Designing an antibody Fv against a Luteibacter DUF2188 protein

The surface this antibody covers is one face of a helix, along with nearby loops, on a DUF2188 domain-containing protein from an unclassified Luteibacter. It offers exposed aromatic rings, charged side chains and backbone groups available for hydrogen bonding. Every structure and binding effect described here is a computational prediction, with no measurement behind it.

Target sequence: MTAVTIYVARPSTARGLWRMTTNGRAEQFHATEGEAMKAATWLARFLEDAGEEVVVKMEAADGHWEIMRS

Starting Fv: VH: DVQLQESGPGLVKPSQSLSLTCSVTGYSITSGGSWNWIRQFPGNKLEWMGYIEYDGRTAYNPSLKNRVSITRDTSKNQFFLKLNSVTAEDTARYYCTRRRKGSAYWGQGTLVTVSA VL: DIVMTQSQKFMSTSVGDRVSITCKASQNVGSLLAWYQQKPGQSPKLLIYSASKRQTGVPDRFTGSGSGTDFTLTINNMKSEDLADYFCQQLNPKSSTFGAGTKLELK

Backbone model:
């Protein structure tokens, strides 16, 4: 089963940007966690409507990836 | 079952605007999906022009240089194409489509000729 | 802008043949690729979505393969009703493009 994974990564610094990436697409940057998750959710719906199986993962404060959508 | 039907003038003069309507039955355009305009030139080349999503977001083919806009009237379950400053090169068959797993639903298309 | 290249404009084939039509993307499109069949006087018909998934009602002799930049539509046991134009389309949220098409003809 081949799923597309969307990653929402925390800023590397306290004033840095949240990053959203997926395999084969350019990274997007967002000022807040909420904006990054809205973008990830919208992209997930777009890809699901195109026929993909999608997983959204967010980087938790301790560095592990938490599944937010599957 | 979802059906799409294009309507509008078949003849448009150069430098004017082309306006088309897609009437959708069998599914609400706000319930989901991506609502697209695609045209086919003489010689069969296909060109994606843009979409309006179920939530109202739009995207347009950059090659159309901001000449294109797509709007909708959700109360009539219709979406619209406007193409400004047309030339003879815009002569084509214009389709409205619903993208779901690719473009699975196509109207029958309407021929638009740009001629003086 | 992502260019989709179908290098074979025409392909000669016979009933019963295995036919492969190729499509190459100028950039990685993942699996967001669709294949369409178009017969004269008709709207395009979706055959394959997500690179390899058949649309409902499409015979299993049509298969799609590939990911990234190189994609193939294969018709096994070619039938006369399969004579048509075939187009690929990449699906990107911000822009979409079609290949120029491949016409299948009888030998």
């Amino acid at each position: 089963m081949t799923a597309v994974t969307i990653y929402v990564a925390r800023p590397s610094t306290a004033r840095g940007l949240w990053r959203m990436t997926t395999n084969g697409r350019a990274e997007q940057f967002h000022a807040t966690e909420g904006e990054a998750m809205k973008a990830a959710t919208w992209l997930a719906r777009f890809l699901e409507d195109a026929g993909e199986e999608v997983v959204v993962k967010m980087e938790a404060a301790d560095g592990h990836w938490e599944i937010m959508r599957s | 079952d979802v059906q799409l039907q294009e309507s509008g003038p078949g003849l448009v003069k150069p430098s004017q605007s082309l306006s088309l309507t897609c009437s959708v039955t069998g599914y609400s355009i706000t319930s989901g999906g991506s609502w697209n305009w695609i045209r086919q030139f003489p010689g069969n080349k296909l060109e994606w022009m843009g979409y309006i999503e179920y939530d109202g977001r739009t995207a347009y083919n950059p090659s159309l240089k901001n000449r294109v806009s797509i709007t909708r009237d959700t109360s009539k379950n219709q979406f619209f194409l406007k193409l400004n400053s047309v030339t003879a090169e815009d002569t084509a068959r214009y389709y409205c489509t619903r993208r779901r797993k690719g473009s699975a639903y196509w109207g029958q298309g309407t021929l638009v000729t740009v001629s003086a | 802008d992502i260019v989709m290249t179908q290098s074979q404009k025409f392909m000669s084939t016979s009933v019963g043949d295995r036919v492969s039509i190729t499509c190459k993307a100028s950039q990685n499109v993942g699996s967001l690729l669709a294949w369409y069949q178009q017969k004269p006087g008709q709207s395009p018909k979706l055959l394959i979505y997500s690179a390899s998934k058949r649309q409902t009602g499409v015979p299993d002799r049509f298969t799609g393969s590939g990911s990234g930049t190189d994609f193939t539509l294969t018709i096994n046991n070619m039938k006369s009703e399969d004579l048509a134009d075939y187009f690929c389309q990449q699906l990107n949220p911000k822009s979409s493009t079609f290949g120029a098409g491949t016409k299948l003809e009888l030998k």

Numbering runs sequentially along each chain. Binder residues are labelled heavy-chain or light-chain, and all others belong to the target. Each variant is built on the template, meaning the best design so far, and compared with it.

After heavy-chain Gly102Arg and light-chain Pro93Asn, the binder is predicted to bind far more loosely. In the template, light-chain Pro93 rests against the target's Trp42 and Phe46, while heavy-chain Gly102 only grazes Ala50. The variant has no reliable pose. Proline's ring suits aromatic faces, so a polar replacement may cost packing, though the bulky arginine could also be responsible.

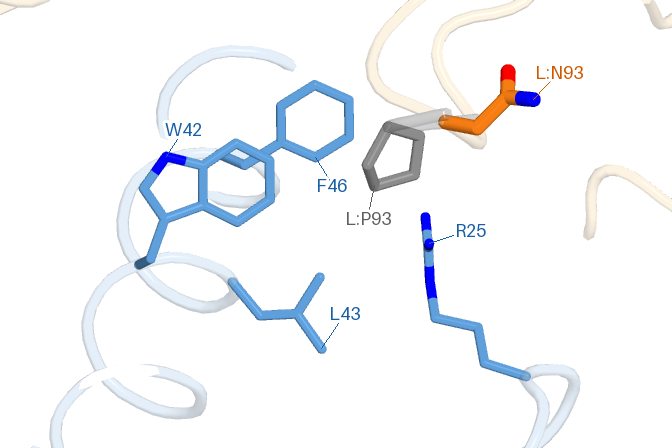
Light-chain Pro93Asn near Trp42 and Phe46, with the old side chain gray, the new one orange and target residues blue. These views use one predicted model apiece and draw its polar contacts as dashes; some don't hold up in repeat predictions, and the text doesn't count them.

Flag on heavy-chain Gly33Arg and Lys101Arg: probably no real change in predicted affinity. Heavy-chain Arg33 packs against the target's Asp49 and forms a salt bridge where glycine hardly reached. Heavy-chain Arg101 keeps the lysine's backbone-to-backbone hydrogen bond with Asp49. The new charge pair brings no evident benefit, perhaps because it must compete with water, and the template stays.

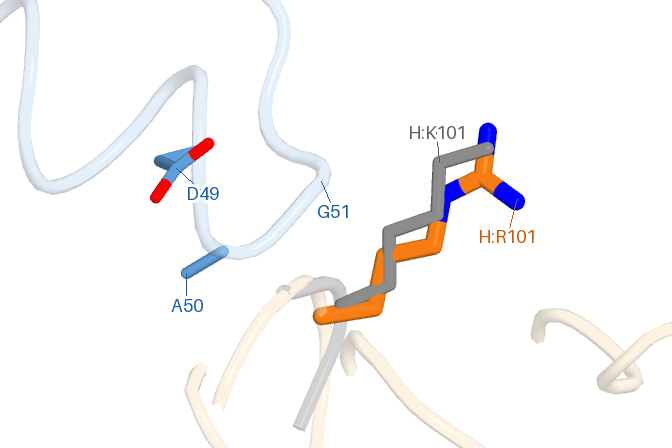
Heavy-chain Lys101Arg beside target Asp49, Ala50 and Gly51.

Carrying heavy-chain Tyr54Lys and Asp55Pro plus light-chain Tyr49Leu and Pro93Ala, the binder is expected to attach much less firmly. The original residues all touch the target: the heavy-chain pair hydrogen bonds to Arg45 and Trp42 respectively, light-chain Tyr49 lies against Gly51, and light-chain Pro93 meets the aromatic rings. Lysine near Arg45 could be repelled, and proline cannot replace aspartate's side-chain hydrogen bond. With no dependable pose, the causes cannot be separated.

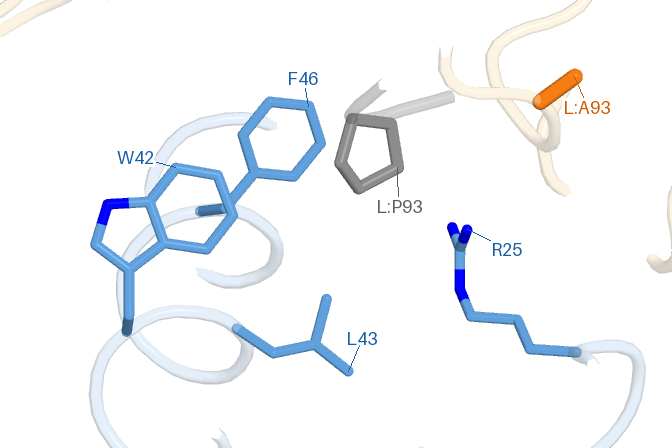
Light-chain Pro93Ala, overlaid on the template's pose, near target Trp42 and Phe46.

Put simply, heavy-chain Arg57Gly and light-chain Asn92Arg make the modelled binder stick less tightly. Glycine removes a side chain that leans on the target's Trp42. Light-chain Asn92 sits at the fringe of Arg25 and Phe46, so arginine there may bring two positive charges together. Both explanations are tentative, since the variant's placement is uncertain.

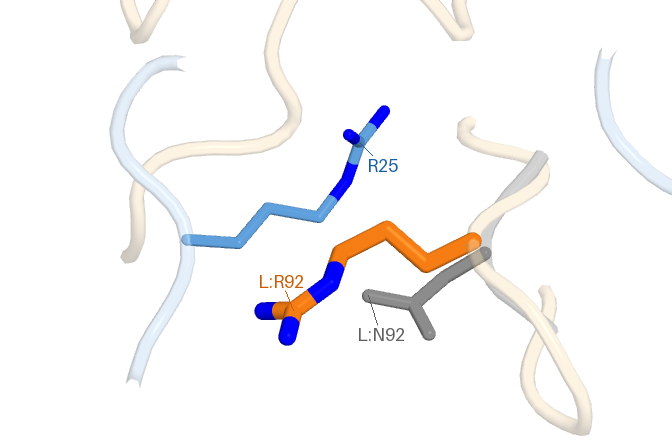
Light-chain Asn92Arg beside target Arg25.

With heavy-chain Arg57His and light-chain Pro93Leu, predicted affinity falls far below the template's. Both original residues pack against the target's Trp42, and the proline also covers Phe46. No trustworthy pose emerges. Leucine is hydrophobic too, but it lacks the ring that constrains the backbone, so shape may matter here beyond greasiness.

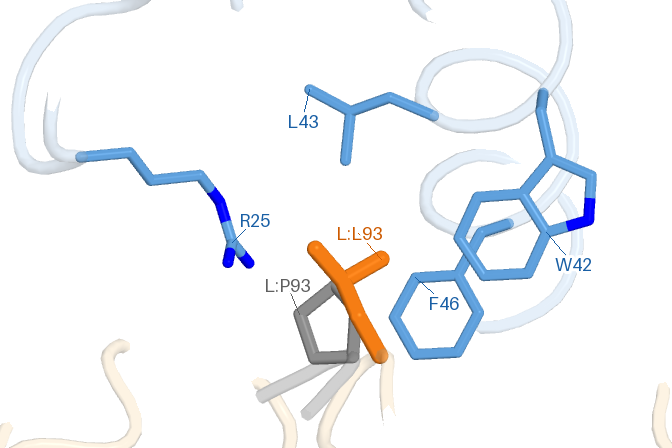
Light-chain Pro93Leu near target Trp42, Leu43 and Phe46.

The variant with heavy-chain Arg99Lys and light-chain Pro93Leu looks, in the prediction, like a much worse binder than the template. Heavy-chain Arg99 lies against the target's Phe46, and lysine preserves its charge without its flat guanidinium group. The complex is again unresolved. The proline mutation shared with the previous variant is a suspect, although it has not been tested alone.

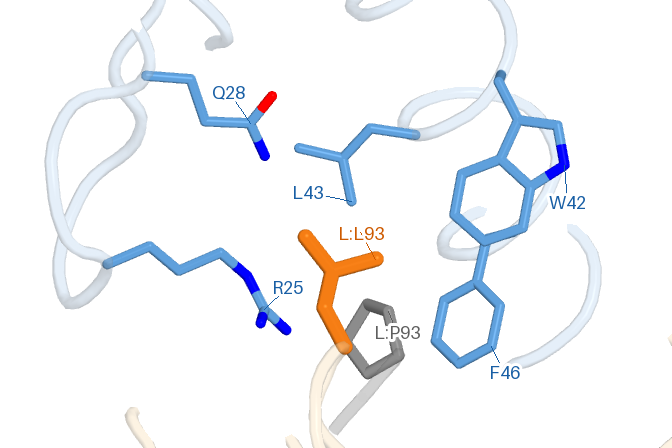
Light-chain Pro93Leu, overlaid on the template's pose, with target Arg25, Trp42 and Phe46.

After heavy-chain Lys101Ser and light-chain Pro93Tyr, modelled binding is far looser. Heavy-chain Lys101 bonds to the target's Asp49 through its backbone, which serine could in principle do too. Tyrosine puts a large ring where a compact proline fits against Trp42 and Phe46. Crowding is plausible, but there is no settled pose to confirm it.

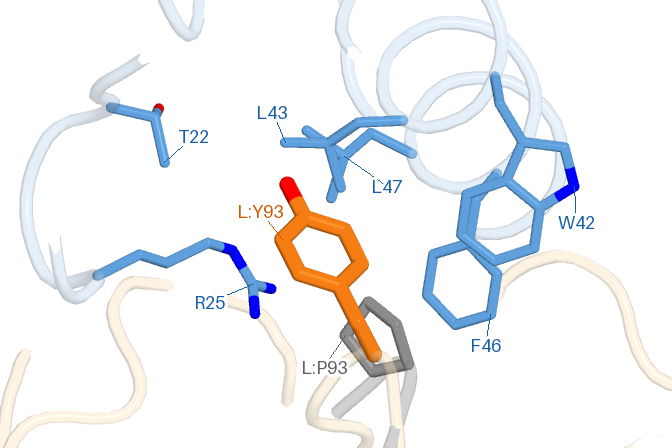
Light-chain Pro93Tyr, overlaid on the template's pose, among target Trp42, Leu43, Phe46 and Leu47.

Flag on heavy-chain Tyr51Phe and Tyr54Asn with light-chain Tyr49Asn and Leu91Thr: a large predicted affinity loss. Heavy-chain Tyr51 only brushes the target's aromatic pair, and light-chain Leu91 makes no lasting contact. The clearer stakes are heavy-chain Tyr54's hydrogen bond to Arg45 and light-chain Tyr49's packing on Gly51. Asparagine may be too short for either job, though the variant cannot be placed well enough to tell.

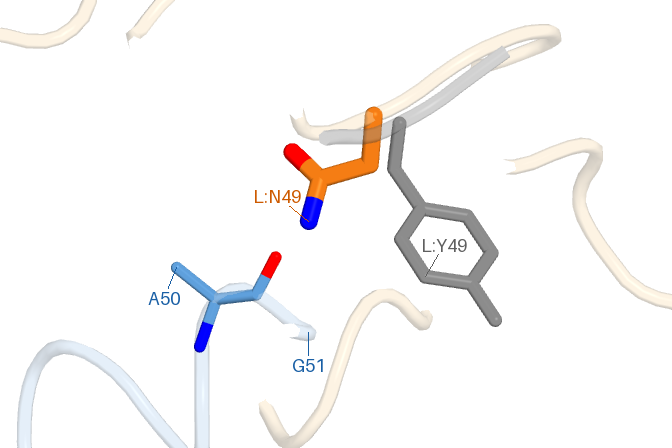
Light-chain Tyr49Asn, overlaid on the template's pose, beside target Ala50 and Gly51.

Carrying light-chain Ser50Asn and Pro93Ala, the binder should attach far less firmly, according to the prediction. Light-chain Ser50 hydrogen bonds to the target's Glu52, and asparagine would hold its polar groups farther out. Alanine offers Trp42 and Phe46 less surface than proline does. Either could explain why no convincing pose is found.

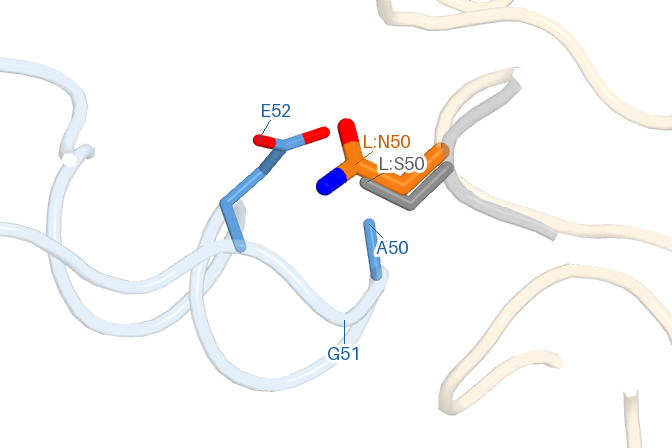
Light-chain Ser50Asn, overlaid on the template's pose, near target Ala50, Gly51 and Glu52.

Put simply, heavy-chain Tyr51Thr and Arg57Glu make this binder stick more tightly in the model. The threonine gives up tyrosine's marginal contact with the target's Trp42 and Phe46, while the glutamate still packs on Trp42, so that contact does not require a positive charge. Elsewhere, heavy-chain Arg99 moves from Phe46 to Asp49, and heavy-chain Gly102 gains a backbone-to-backbone hydrogen bond with Asp49. The benefit may come from this resettling of CDR-H3. Both mutations go into the new template.

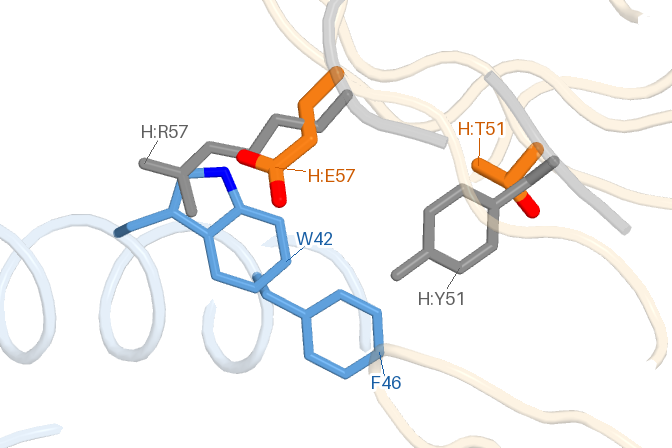
Heavy-chain Arg57Glu and Tyr51Thr near target Trp42 and Phe46.

With light-chain Ser50Phe and Lys53Gly, computed affinity drops steeply against the updated template. Light-chain Ser50 now hydrogen bonds to the target's Glu52 and to the backbone of Ala50 and Gly51. Light-chain Lys53 bonds to the Gly51 backbone and touches Met1. Neither replacement has a side chain that can donate a hydrogen bond, which may be why the variant lacks a credible pose.

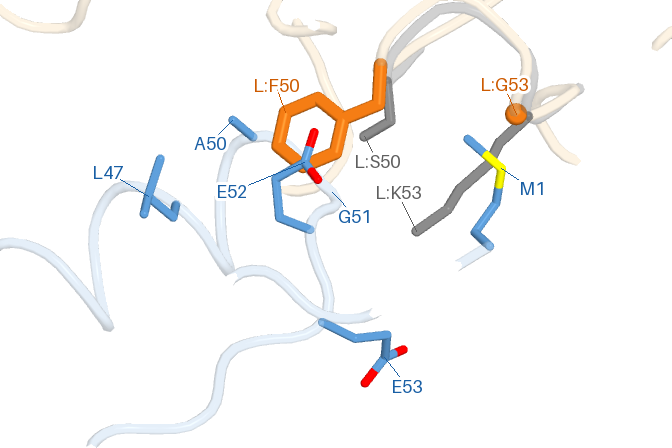
Light-chain Ser50Phe and Lys53Gly, overlaid on the template's pose, with target Met1, Ala50, Gly51 and Glu52.

The light-chain Ser31Asn and Lys53Thr variant is predicted to be a much worse binder than the template. Both replacements are polar, but their reach differs. Asparagine may misalign serine's hydrogen bond to the target's Glu52, and threonine is probably too short to follow lysine to Gly51 and Met1. The pose is too uncertain to check either idea.

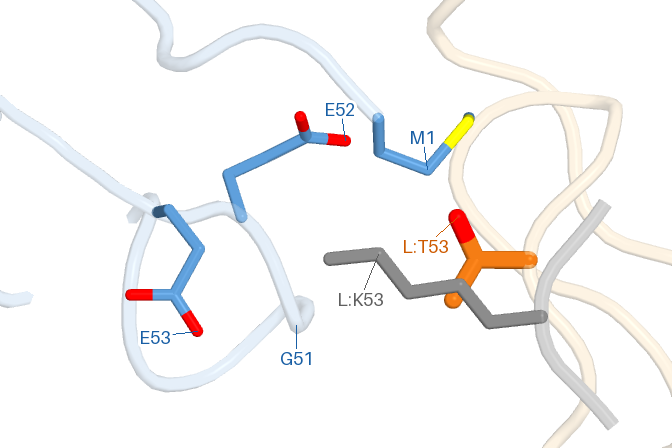
Light-chain Lys53Thr, overlaid on the template's pose, near target Met1, Gly51 and Glu52.

After heavy-chain Tyr54Gly and light-chain Leu91Arg, the binder is expected to bind far more loosely. Heavy-chain Tyr54 both packs against and hydrogen bonds to the target's Arg45, and glycine removes that whole side chain. Light-chain Leu91 just skims Arg25 and Phe46, where a long positive residue could be awkward. The model reaches no firm arrangement.

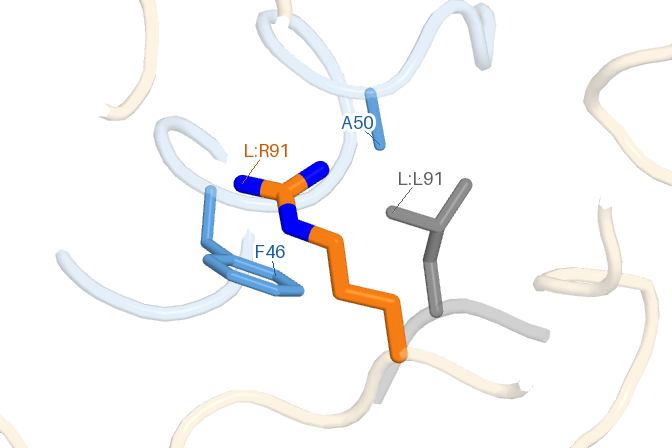
Light-chain Leu91Arg near target Phe46 and Ala50.

Flag on heavy-chain Ser34Asn and light-chain Gly30Tyr: a predicted affinity gain. Where glycine had no stable contact, light-chain Tyr30 packs against the target's Gly24 and Arg25 and hydrogen bonds to the Gly24 backbone. A broad ring with a hydroxyl suits such an exposed loop. Heavy-chain Asn34 remains peripheral, grazing Asp49 but no longer Phe46, and heavy-chain Glu57 leaves Trp42. The tyrosine is the likelier contributor, though it is not isolated, and both mutations carry forward.

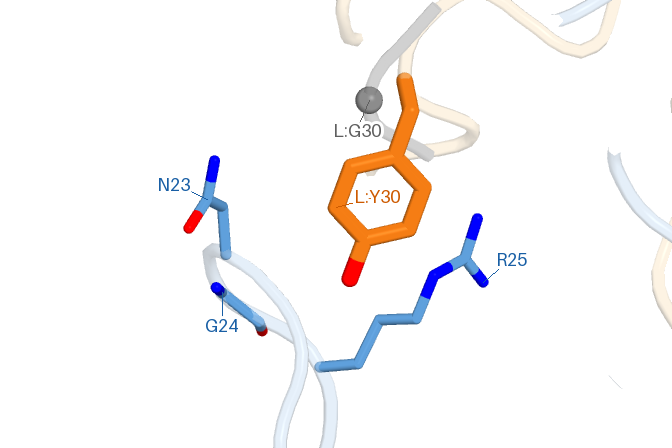
Light-chain Gly30Tyr beside target Asn23, Gly24 and Arg25.

Carrying heavy-chain Asn34Leu, Thr51Tyr, Glu53Phe and Lys101Arg, the binder is predicted to attach more firmly. Heavy-chain Glu53 had been close to the target's Asp49, negative charge against negative charge. Phenylalanine removes that pairing and packs across Trp42, Arg45 and Phe46. Heavy-chain Leu34 now presses on Phe46 and Asp49, and the restored heavy-chain Tyr51 also meets Phe46, so its value may depend on its neighbours. Heavy-chain Arg101 keeps the backbone link to Asp49 and adds further hydrogen bonding to it.

Nearby, heavy-chain Ser31 gains a backbone hydrogen bond to Arg45, heavy-chain Arg100 packs on Asp49, and heavy-chain Arg99 trades Asp49 for the Ala50 backbone. Better hydrophobic cover and less repulsion plausibly explain the gain, but the credit belongs to the set, and all four mutations enter the template.

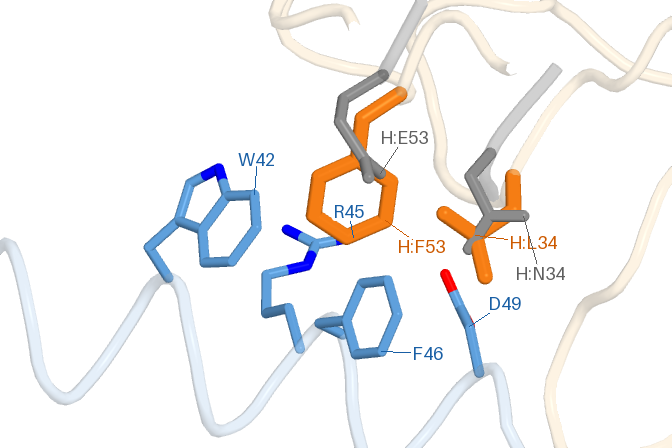
Heavy-chain Glu53Phe and Asn34Leu with target Trp42, Arg45, Phe46 and Asp49.

Put simply, heavy-chain Gly33Ala and Phe53Leu make the modelled binder stick much less tightly. Alanine retains glycine's backbone hydrogen bond to the target's Asp49, but leucine reaches only Trp42, abandoning Arg45 and Phe46. Heavy-chain Ser31, Asp55 and Arg100 also lose their contacts with Arg45, Trp42 and Asp49 respectively, and a new hydrogen bond from heavy-chain Glu57 to Trp42 does not compensate. This suggests the broad ring helps seat the surrounding loops, although the alanine may contribute to the loss.

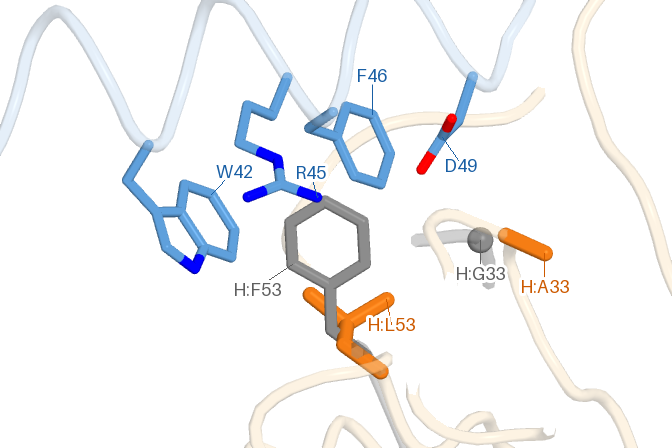
Heavy-chain Phe53Leu and Gly33Ala with target Trp42, Arg45, Phe46 and Asp49.

With heavy-chain Asp55Phe and light-chain Ser50Gln, predicted affinity is greatly decreased relative to the template. Phenylalanine cannot accept aspartate's hydrogen bond from the target's Trp42. Glutamine is polar, but may be too long for serine's place beside Ala50, Gly51 and Glu52. No reliable complex is available to distinguish these effects.

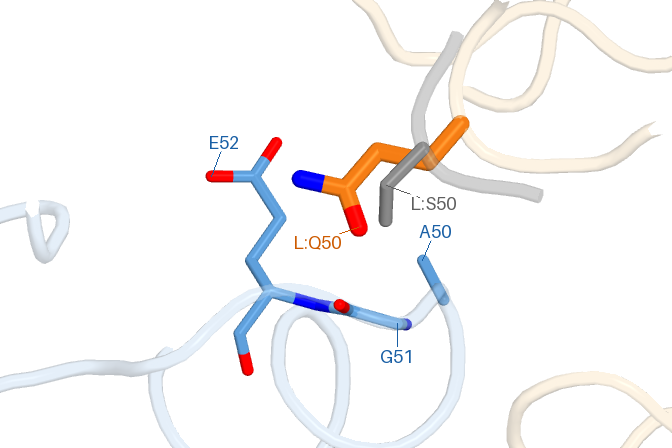
Light-chain Ser50Gln beside target Ala50, Gly51 and Glu52.

The variant with heavy-chain Ser31Leu and light-chain Leu91Pro looks like a far worse binder in the prediction. In this template, light-chain Leu91 packs against the target's Phe46 and Ala50, and proline could shrink that contact and distort CDR-L3. Heavy-chain Ser31 binds Arg45 through its backbone, so the contacts give no direct reason against leucine there. The variant's pose remains undetermined.

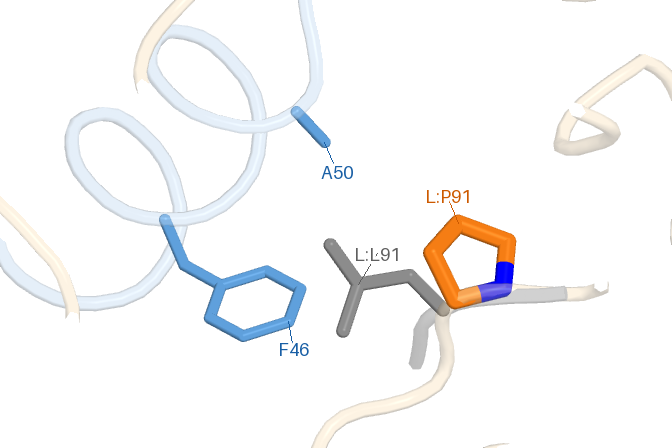
Light-chain Leu91Pro, overlaid on the template's pose, near target Phe46 and Ala50.

The best design overall is the template made with heavy-chain Asn34Leu, Thr51Tyr, Glu53Phe and Lys101Arg. It has a confidently modelled interface and is predicted to bind far better than the start. Its net mutations are heavy-chain Ser34Leu, Glu53Phe, Arg57Glu and Lys101Arg, plus light-chain Gly30Tyr.

Final Fv: VH: DVQLQESGPGLVKPSQSLSLTCSVTGYSITSGGLWNWIRQFPGNKLEWMGYIFYDGETAYNPSLKNRVSITRDTSKNQFFLKLNSVTAEDTARYYCTRRRRGSAYWGQGTLVTVSA VL: DIVMTQSQKFMSTSVGDRVSITCKASQNVYSLLAWYQQKPGQSPKLLIYSASKRQTGVPDRFTGSGSGTDFTLTINNMKSEDLADYFCQQLNPKSSTFGAGTKLELK

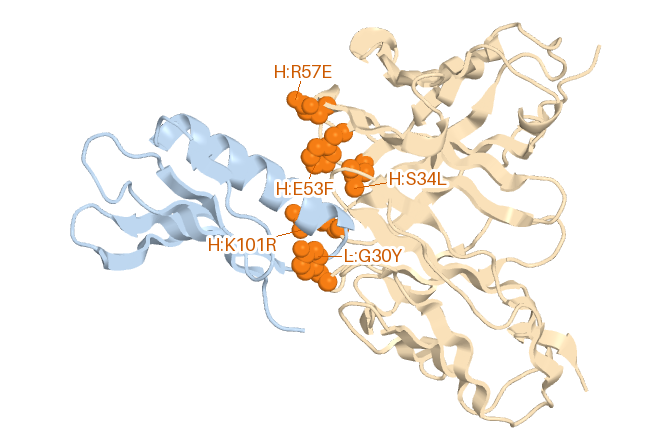
The final complex, with the target pale blue, the binder pale orange and side chains that differ from the start shown as orange spheres.

For this target, the predictions favor close hydrophobic cover over Trp42 and Phe46: a broad aromatic ring at heavy-chain 53, supported by heavy-chain Leu34 and Tyr51 and light-chain Leu91 and Pro93. Around that patch, they favor heavy-chain Tyr54 against Arg45 and a hydrogen-bond acceptor at heavy-chain 55 for Trp42. Asp49 is held largely by the binder's backbone, at heavy-chain 33, 101 and 102, and an added salt bridge shows no clear advantage.

On the loop after the helix, the predictions favor small hydroxyls at light-chain 31 and 50 for Glu52, with light-chain Tyr49 and the long donor light-chain Lys53 at Gly51. Light-chain Tyr30 extends the interface to Gly24 and Arg25. The mutations to avoid are those that replace light-chain Pro93, enlarge light-chain Ser50, shorten light-chain Lys53, remove the ring at heavy-chain 54, or put an acid or a smaller aliphatic side chain at heavy-chain 53. Because every variant combines mutations, each of these preferences is an inference from predicted binding.